# An antibody Fv against a Cytophagia glyoxalase

The target was a glyoxalase from Cytophagia, possibly a single domain of it. Its site was a stretch of helix and connecting loop with both charged and aromatic side chains.

Target sequence: MQNTLETSPAEQIQNELLRPILKSQNGLILALFRHYLTKHKFNFARSSPEDQSVFIDHTLKKDQKFKNLMIGIIVGHFSAAQWQRYAPHEEELNRRIATMLIKRIDSQKAQLMG

Starting Fv: VH: QVQLQESGAEVMKPGASVKISCKATGYFVESGWTEWVKQRPGHGLEWIGEIDAGKDKTYYNEKFKGKATFTADTSSNTAYMQLSSLTSEDSAVYYCARKTKSKSYWGQGTTLTVSS VL: DIELTQSPATLSVTPGDSVSLSCRASQSISFFLHWYQQKSHESPRLLIKYVDERASGIPSRFSGSGSGTDFTLSINSVETEDFGMYFCQQRGGDSHTFGGGTKLEIK

The two are predicted to dock like this:
């Protein structure tokens, strides 16, 4: 009901397709970010909560190679029909995926303190 | 409103020890890190180290290991730095600090003078 | 240890001039570089966090740039209240070292 009056096609795709995939892939998302941390000098566990959140945000916004890898994992779950719905809105949806990844990783950063 | 209030100025003799306090208001000392910084006249800022009172962890600049010791008392909401075996090289202003998402809060500074 | 070298040591300028202050790291610190202002007899004040983000309440005449090992603080149209010391600090290493400082003084 509420989705039909105020939701754009991109917002519908986000709620119906992207959110379930992000939830199902939570373990892999965290594992990939943890692996990313092992390759970088920034000592995440040593850092303050503020610096940890800034690092997550900066990584998913500025490291294009890693950003594209993470988006690819989500998009890789699409059927061809779902791809057809996604493609006209790709730029906006990729921004939404990056934002959702940031929020998901940031809300679980305590699990990255290993 | 967040504030860090340091203890007052100290005049000490060589070989003594001193304990500088940093009382926090507006936040809990265990909710983040308290940093300690030294500033001698004509010198820049030197990072001494920091304490995470919530996780009971301390980190020291190698230069200050054995010189500085950090503690915190969550019941008084106060962080402490003890300086041991004082020499004239320890004469400086000492700051405590806390960084948040948008701001950095600093104590007013504690002037320590070590003279015979 | 990561060393930070600030240059110049002193900048003498007239209010209204625009200036740039340099901070160079001995090894990459990514974007974990912060700038502080310290006026005479005052505690340091955070100006710029993470290379280019102004801290709360900092005027837009202050800006930061750089990456990796080379960083710059710019002050567009210096005002009389801007004179004092400027320090960079890195938080990329285990020790959070400061640079030696740049003194901004009136010509």
């Amino acid at each position: 009901m509420q989705n039909t009056l105020e939701t754009s096609p991109a917002e519908q795709i986000q709620n119906e397709l992207l959110r379930p995939i992000l939830k199902s892939q939570n373990g892999l998302i965290l594992a990939l970010f943890r692996h990313y941390l092992t390759k970088h000098k920034f000592n995440f566990a040593r850092s303050s909560p503020e610096d940890q959140s800034v690092f997550i945000d900066h990584t998913l916004k500025k490291d294009q190679k890693f950003k594209n890898l993470m988006i690819g994992i989500i998009v890789g779950h699409f059927s061809a029909a779902q791809w057809q719905r996604y493609a006209p809105h790709e730029e906006e949806l990729n921004r939404r995926i990056a934002t959702m990844l940031i929020k998901r990783i940031d809300s679980q950063k305590a699990q990255l303190m290993g | 409103q967040v504030q860090l209030q340091e203890s007052g100025a100290e005049v000490m003799k060589p070989g003594a020890s001193v304990k500088i306090s940093c009382k926090a208001t507006g936040y809990f000392v265990e909710s983040g890190w308290t940093e300690w910084v030294k500033q001698r006249p004509g010198h820049g800022l030197e990072w001494i180290g920091e304490i995470d009172a919530g996780k009971d962890k301390t980190y020291y600049n190698e230069k200050f290991k054995g010189k500085a010791t950090f503690t915190a008392d969550t019941s008084s909401n106060t962080a402490y730095m003890q300086l041991s075996s004082l020499t004239s090289e320890d004469s400086a202003v000492y700051y405590c600090a806390r960084k948040t998402k948008s701001k950095s809060y600093w104590g007013q500074g504690t002037t320590l003078t070590v003279s015979s | 240890d990561i060393e930070l070298t600030q240059s110049p040591a002193t900048l003498s300028v007239t209010p209204g001039d625009s200036v740039s202050l340099s901070c160079r790291a001995s090894q990459s610190i990514s974007f974990f570089l912060h700038w502080y202002q310290q006026k005479s007899h005052e505690s340091p004040r955070l100006l710029i966090k993470y290379v280019d983000e102004r801290a709360s309440g900092i005027p837009s005449r202050f800006s930061g740039s750089g990456s990796g090992t080379d960083f710059t603080l710019s002050i567009n149209s210096v005002e009389t209240e801007d004179f004092g010391m400027y320090f960079c600090q890195q938080r990329g290493g285990d020790s959070h070292t400061f640079g030696g400082g740049t003194k901004l003084e009136i010509k």

Binder residues carry HC or LC for the heavy or light chain, and unprefixed residues are the target's. Numbering is sequential along each chain, not by an antibody scheme. All structures were modelled, and their binding effects were predicted rather than measured. Each mutant was built on the reference, the best design up to that point.

## The light-chain face around D51 and F55

The first mutant was HC E50->L + LC F32->L + LC Y50->W + LC D94->W. HC E50 had formed a salt bridge with R46, and LC D94 a backbone hydrogen bond to it. LC F32 had lain against F42 and F55, while LC Y50 hydrogen-bonded to D51 and touched V54. The predicted outcome was a loss of affinity. No reliable pose emerged, so the cause remained unclear.

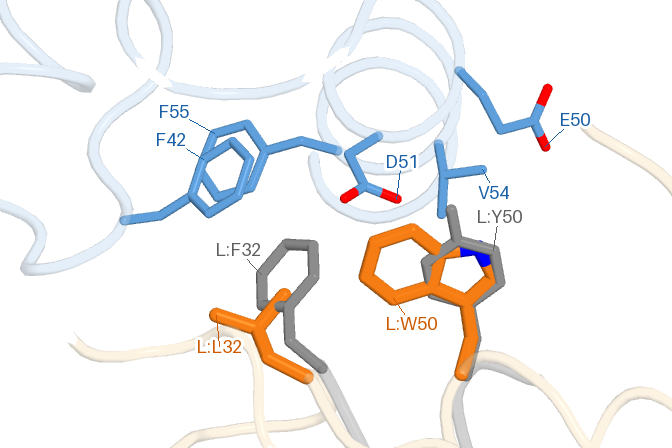
LC Y50->W and LC F32->L overlaid on the earlier pose near F42, D51, V54 and F55, with old side chains gray, new ones orange and target residues blue. Each close-up shows one of several predicted models, with close polar atoms joined by dashes; some don't hold up in repeat predictions, and the text doesn't count them.

In HC Y59->F + LC F31->L + LC Y50->E + LC D94->A, HC Y59 had rested on R46 and LC F31 on V54, F55 and H58. Engineered into the reference, these mutations greatly loosened predicted binding. The mutant could not be placed with confidence, though a glutamate beside D51 would plausibly be repelled.

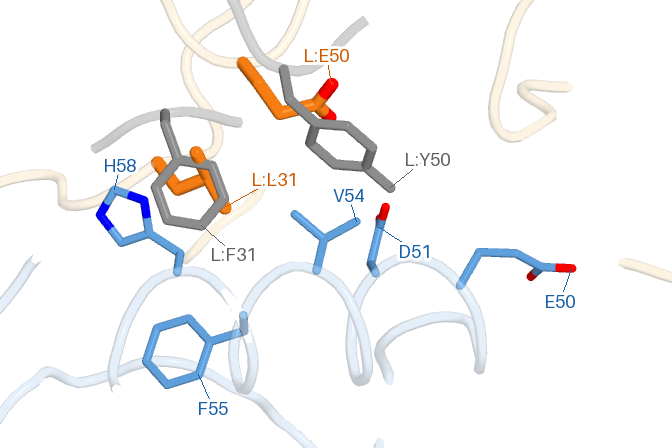
LC F31->L and LC Y50->E with E50, D51, V54, F55 and H58.

Next came HC Y59->H + HC K101->Q + LC Y50->F + LC R91->K. HC K101 had leaned on E50, and LC R91 had grazed F42 and D51. Modelled binding deteriorated sharply, again without a trustworthy pose. Phenylalanine lacks the hydroxyl to bond with D51, but that was only one of four changes.

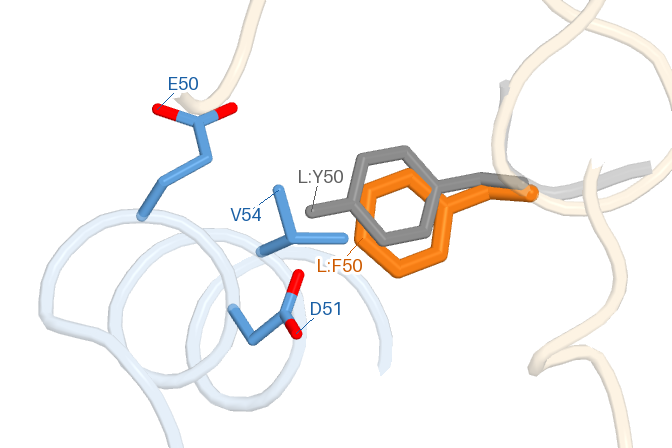
LC Y50->F overlaid on the earlier pose beside E50, D51 and V54.

## The R46–S48 turn and the F42 patch

HC W33->R + LC F32->M replaced the aromatics lying on S48 and on F42 and F55, respectively. This variant was expected to bind far more strongly, and it became the reference. HC R33 still covered S48 and added a hydrogen bond to the R46 backbone, while LC M32 reached F42, D51 and F55. The salt bridges from HC E50 to R46 and HC K99 to D51 disappeared, but HC Y60 bonded to R46 and LC E53 to H58. Arginine's reach to the backbone may have helped, though neither mutation was tested alone.

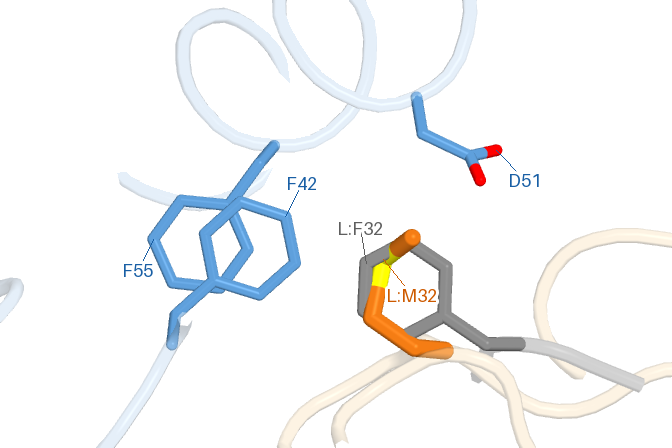
LC F32->M among F42, D51 and F55.

In HC K55->I + HC K99->Y + HC K101->N + LC D94->W, the lysines had respectively brushed P49, paired with E50 and skimmed E50. LC D94 had hydrogen-bonded to N43 and R46. The prediction was a loss of affinity. LC W94 held R46 but not N43, HC Y99 formed no salt bridge, and the HC Y60 and LC E53 bonds vanished. Removing positive charge near acidic E50 may have contributed.

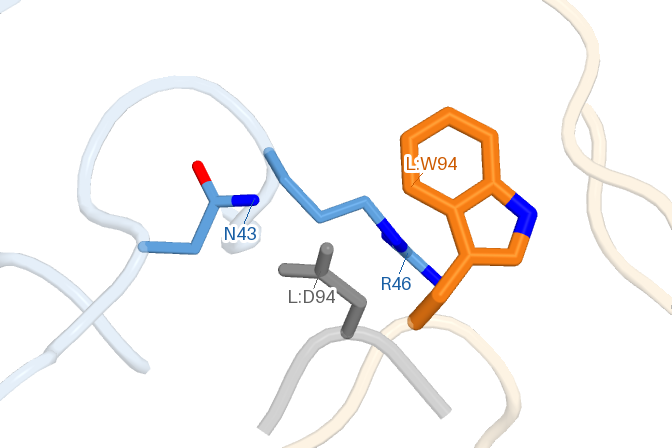
LC D94->W beside N43 and R46.

HC G54->K + HC K103->D + LC V51->T + LC G92->F changed three residues with no lasting target contact, and a glycine that only grazed K41, F42 and N43. Together they tightened predicted binding and were carried forward. LC F92 packed against K41 and F42, and HC R98 replaced HC K99 as the salt-bridge partner of E50, while LC M32 left F55. Filling the space by F42 was a plausible cause, but the other mutations could have acted indirectly.

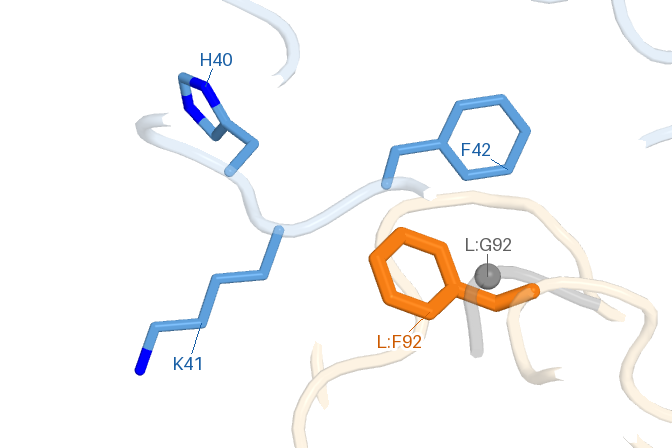
LC G92->F against H40, K41 and F42.

## The heavy-chain loops over E50 and R46

In HC G32->Y + LC A55->V, the glycine had scarcely reached E50 and the alanine had no steady partner. Modelled binding held about steady, so the reference stayed. HC Y32 packed on E50, but the HC R98 salt bridge went, perhaps an even trade.

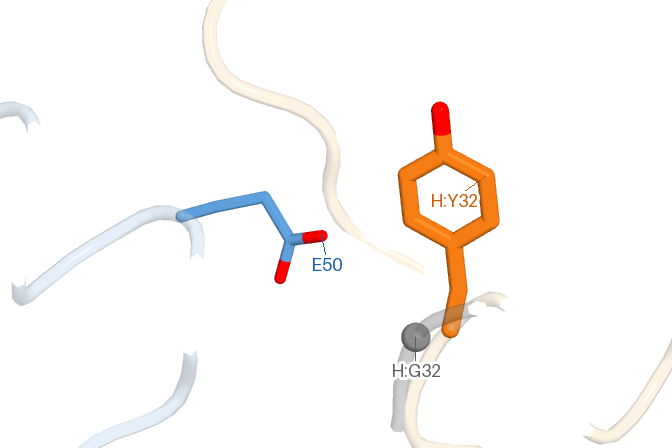
HC G32->Y next to E50.

HC S31->K + HC Y59->F altered a serine at the edge of E50 and the tyrosine on R46. Binding was expected to be on par with the reference. HC K31 remained peripheral and HC F59 still lay on R46, suggesting that the hydroxyl was dispensable.

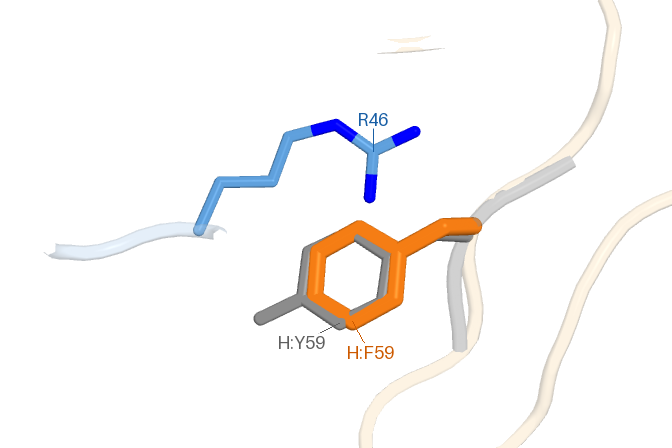
HC Y59->F against R46.

HC G32->L + HC R33->K changed the glycine near E50 and the arginine, which by now bonded to the backbone of R46 and S47 and covered S48. A large loss of affinity was predicted. HC K33 kept only the R46 bond, HC L32 found no partner, and the HC R98 bridge broke. Lysine's amine probably could not span the turn as a guanidinium did.

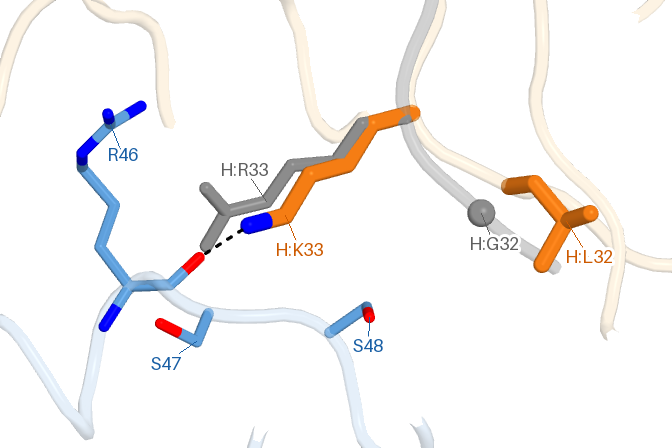
HC R33->K and HC G32->L by R46, S47 and S48, with the old binder overlaid on the new pose.

HC G32->M + HC T100->S replaced two residues on the fringe of E50. The pair preserved predicted binding. HC S100 stayed marginal, and HC M32, like the earlier tyrosine, gained packing on E50 as the HC R98 bridge was lost.

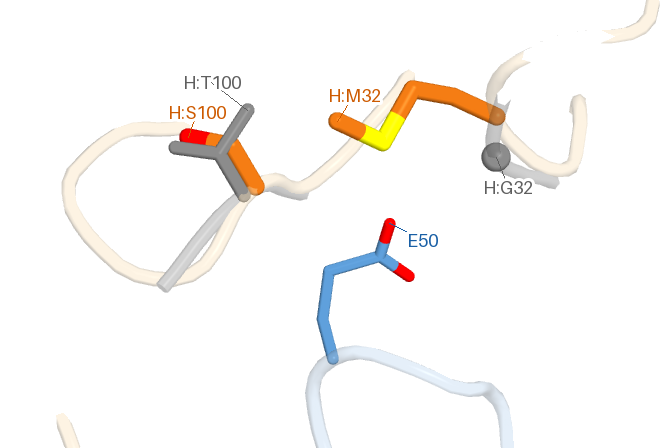
HC G32->M and HC T100->S around E50.

## CDR-L3 and the K41–S48 segment

In LC I29->V + LC D94->N, the isoleucine had made no steady contact, while the aspartate had formed a salt bridge with R46. Computed binding was essentially unchanged. LC N94 hydrogen-bonded to N43 and R46, which apparently made up for the charge.

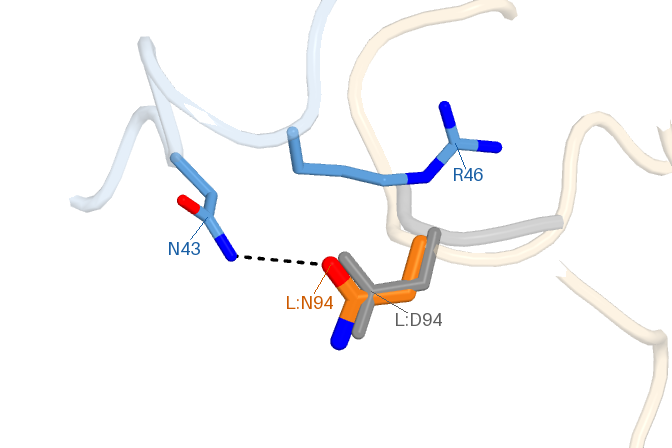
LC D94->N with N43 and R46.

HC R33->K + LC R91->T altered the arginine on the turn and another that paired with D51. This mutant was expected to bind much more weakly. HC K33 lost S47 and S48 and sat close to the positive charge of R46, while LC T91 offered D51 only a hydrogen bond. Either change could have been costly.

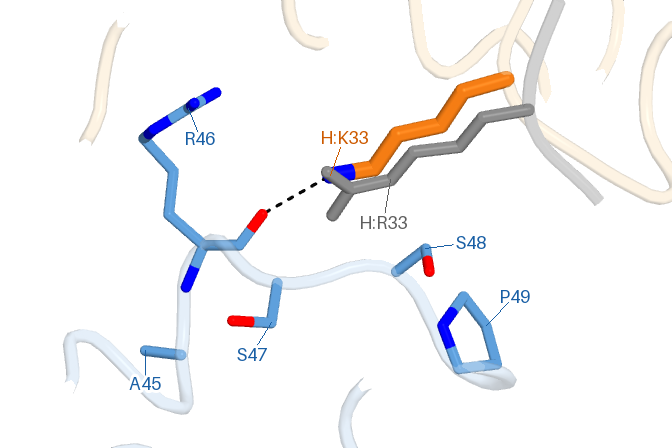
HC R33->K along the target segment from A45 to P49.

HC G32->S + HC R33->L revisited the glycine by E50 and the arginine on the turn. The predicted result was a large drop in affinity. HC L33 covered S48 but could not donate side-chain hydrogen bonds, the likely problem. HC S32 made no lasting contact, and the HC R98 bridge was lost.

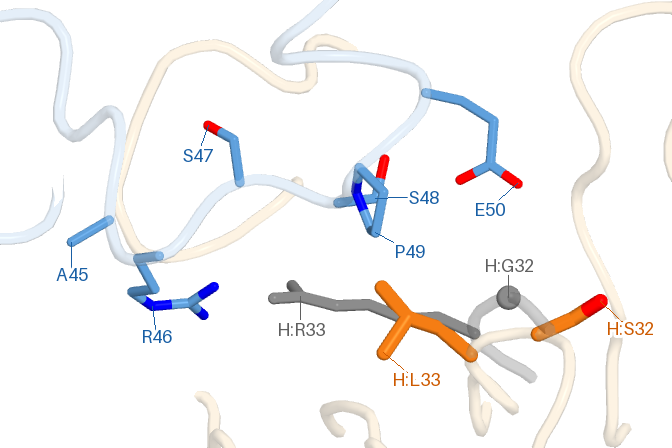
HC R33->L and HC G32->S along the target segment from A45 to E50.

HC R33->K + LC F92->N changed that same arginine and the ring on K41 and F42. These mutations loosened modelled binding, and the pose shifted. LC N92 touched F42 and bonded to the backbone of K41 and N43, and LC E53 paired with K62. HC K33 only skimmed the target, however, and HC Y59 and HC R98 lost their partners. The new light-chain bonds seemingly could not repay those losses.

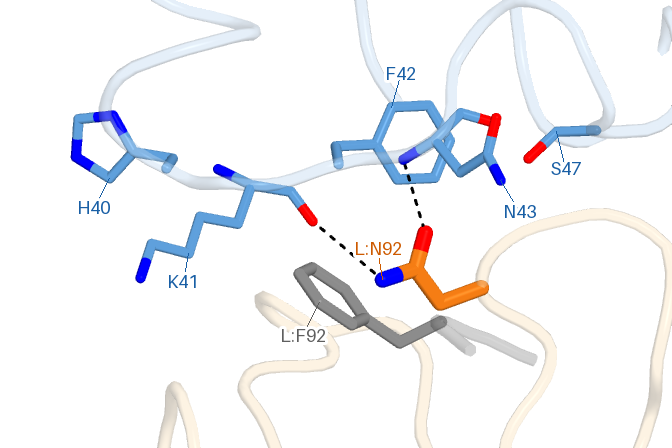
LC F92->N with H40, K41, F42, N43 and S47.

## CDR-H3 and the neighbouring light-chain aromatics

In HC K99->R + HC T100->I + LC F31->Y + LC F92->L, both HC residues had bordered E50. LC F31 had covered V54, F55 and H58, and LC F92 had covered K41 and F42. Predicted binding deteriorated, with another shift in pose. HC R99 paired with D51, but LC Y31 slid to H58 and K62, LC L92 traded K41 for F55, and HC R98 and HC K101 left E50. The rearrangement may have mattered more than any one side chain.

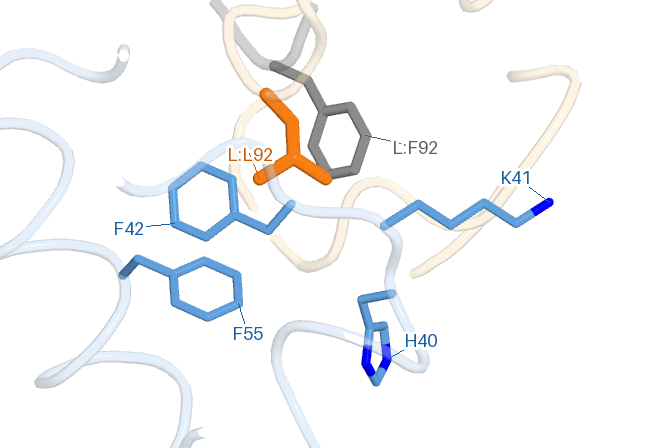
LC F92->L among H40, K41, F42 and F55.

HC T100->Y + LC Y50->R replaced a threonine near E50 and the tyrosine bonded to D51. Binding was expected to be far weaker than the reference's. LC R50 touched V54 but, despite its charge, did not engage D51. HC Y100 stayed marginal, while HC R98 and HC K101 lost E50. Geometry at D51 seemed to matter more than charge alone.

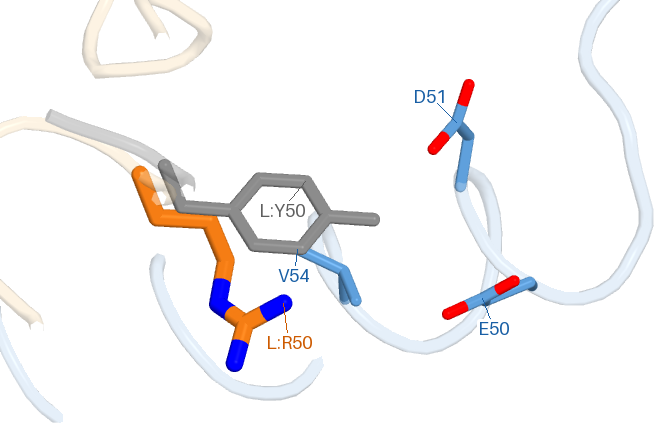
LC Y50->R by E50, D51 and V54.

In HC R98->K + HC K99->R + LC S30->T + LC F92->M, HC R98 had bridged to E50 and HC K99 had grazed it. LC S30 had brushed F55, and LC F92 had lain on K41 and F42. No real change in affinity was predicted. The bridge went, but LC T30 reached H40, LC M92 spread over H40, F42 and F55, and LC M32 regained F55. The extra packing probably compensated.

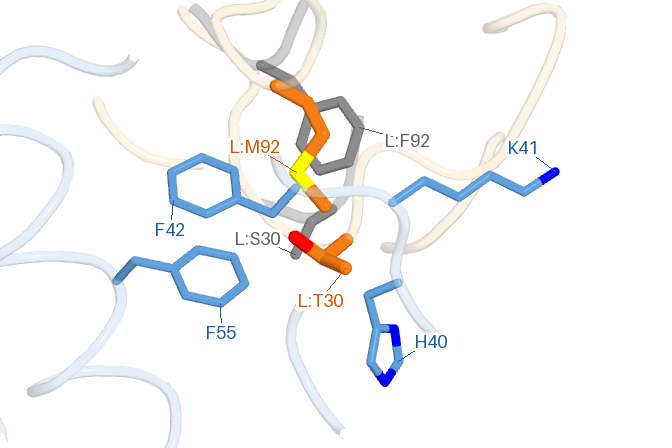
LC F92->M and LC S30->T with H40, K41, F42 and F55.

## What the target wants

The best design overall came from the sixth mutant and carried HC W33->R + HC G54->K + HC K103->D + LC F32->M + LC V51->T + LC G92->F. Its interface was modelled with confidence, and its predicted binding was far stronger than the starting Fv's.

Final Fv: VH: QVQLQESGAEVMKPGASVKISCKATGYFVESGRTEWVKQRPGHGLEWIGEIDAKKDKTYYNEKFKGKATFTADTSSNTAYMQLSSLTSEDSAVYYCARKTKSDSYWGQGTTLTVSS VL: DIELTQSPATLSVTPGDSVSLSCRASQSISFMLHWYQQKSHESPRLLIKYTDERASGIPSRFSGSGSGTDFTLSINSVETEDFGMYFCQQRFGDSHTFGGGTKLEIK

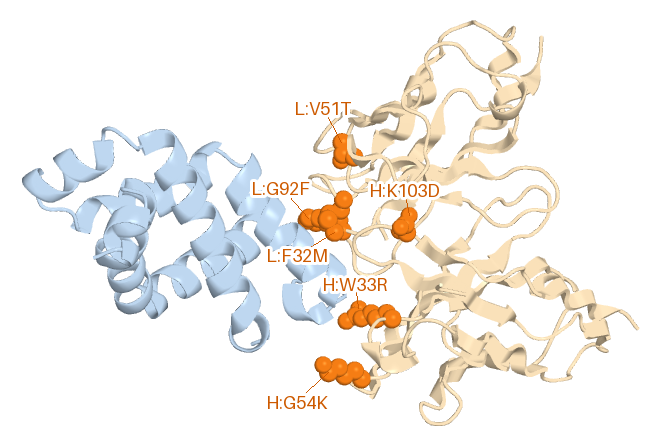
The final complex, with the target pale blue, the binder pale orange and side chains that differ from the start as orange spheres.

The predictions favored arginine at HC 33 to grip the backbone of R46 and S47, and tyrosine at LC 50, alongside LC R91, to hold D51. Every mutant replacing any of these fared worse, though always with other changes present. The patch of F42, V54 and F55 suited hydrophobic side chains: LC F31, LC M32, and phenylalanine or methionine at LC 92.

R46 accepted tyrosine or phenylalanine at HC 59 and aspartate or asparagine at LC 94. HC R98 and HC K101 covered E50, although packing elsewhere seemed able to replace the HC R98 bridge. The models argued against lysine or leucine at HC 33, any of the tested substitutes for LC Y50, and combinations that pulled CDR-H3 off E50 without enough in return.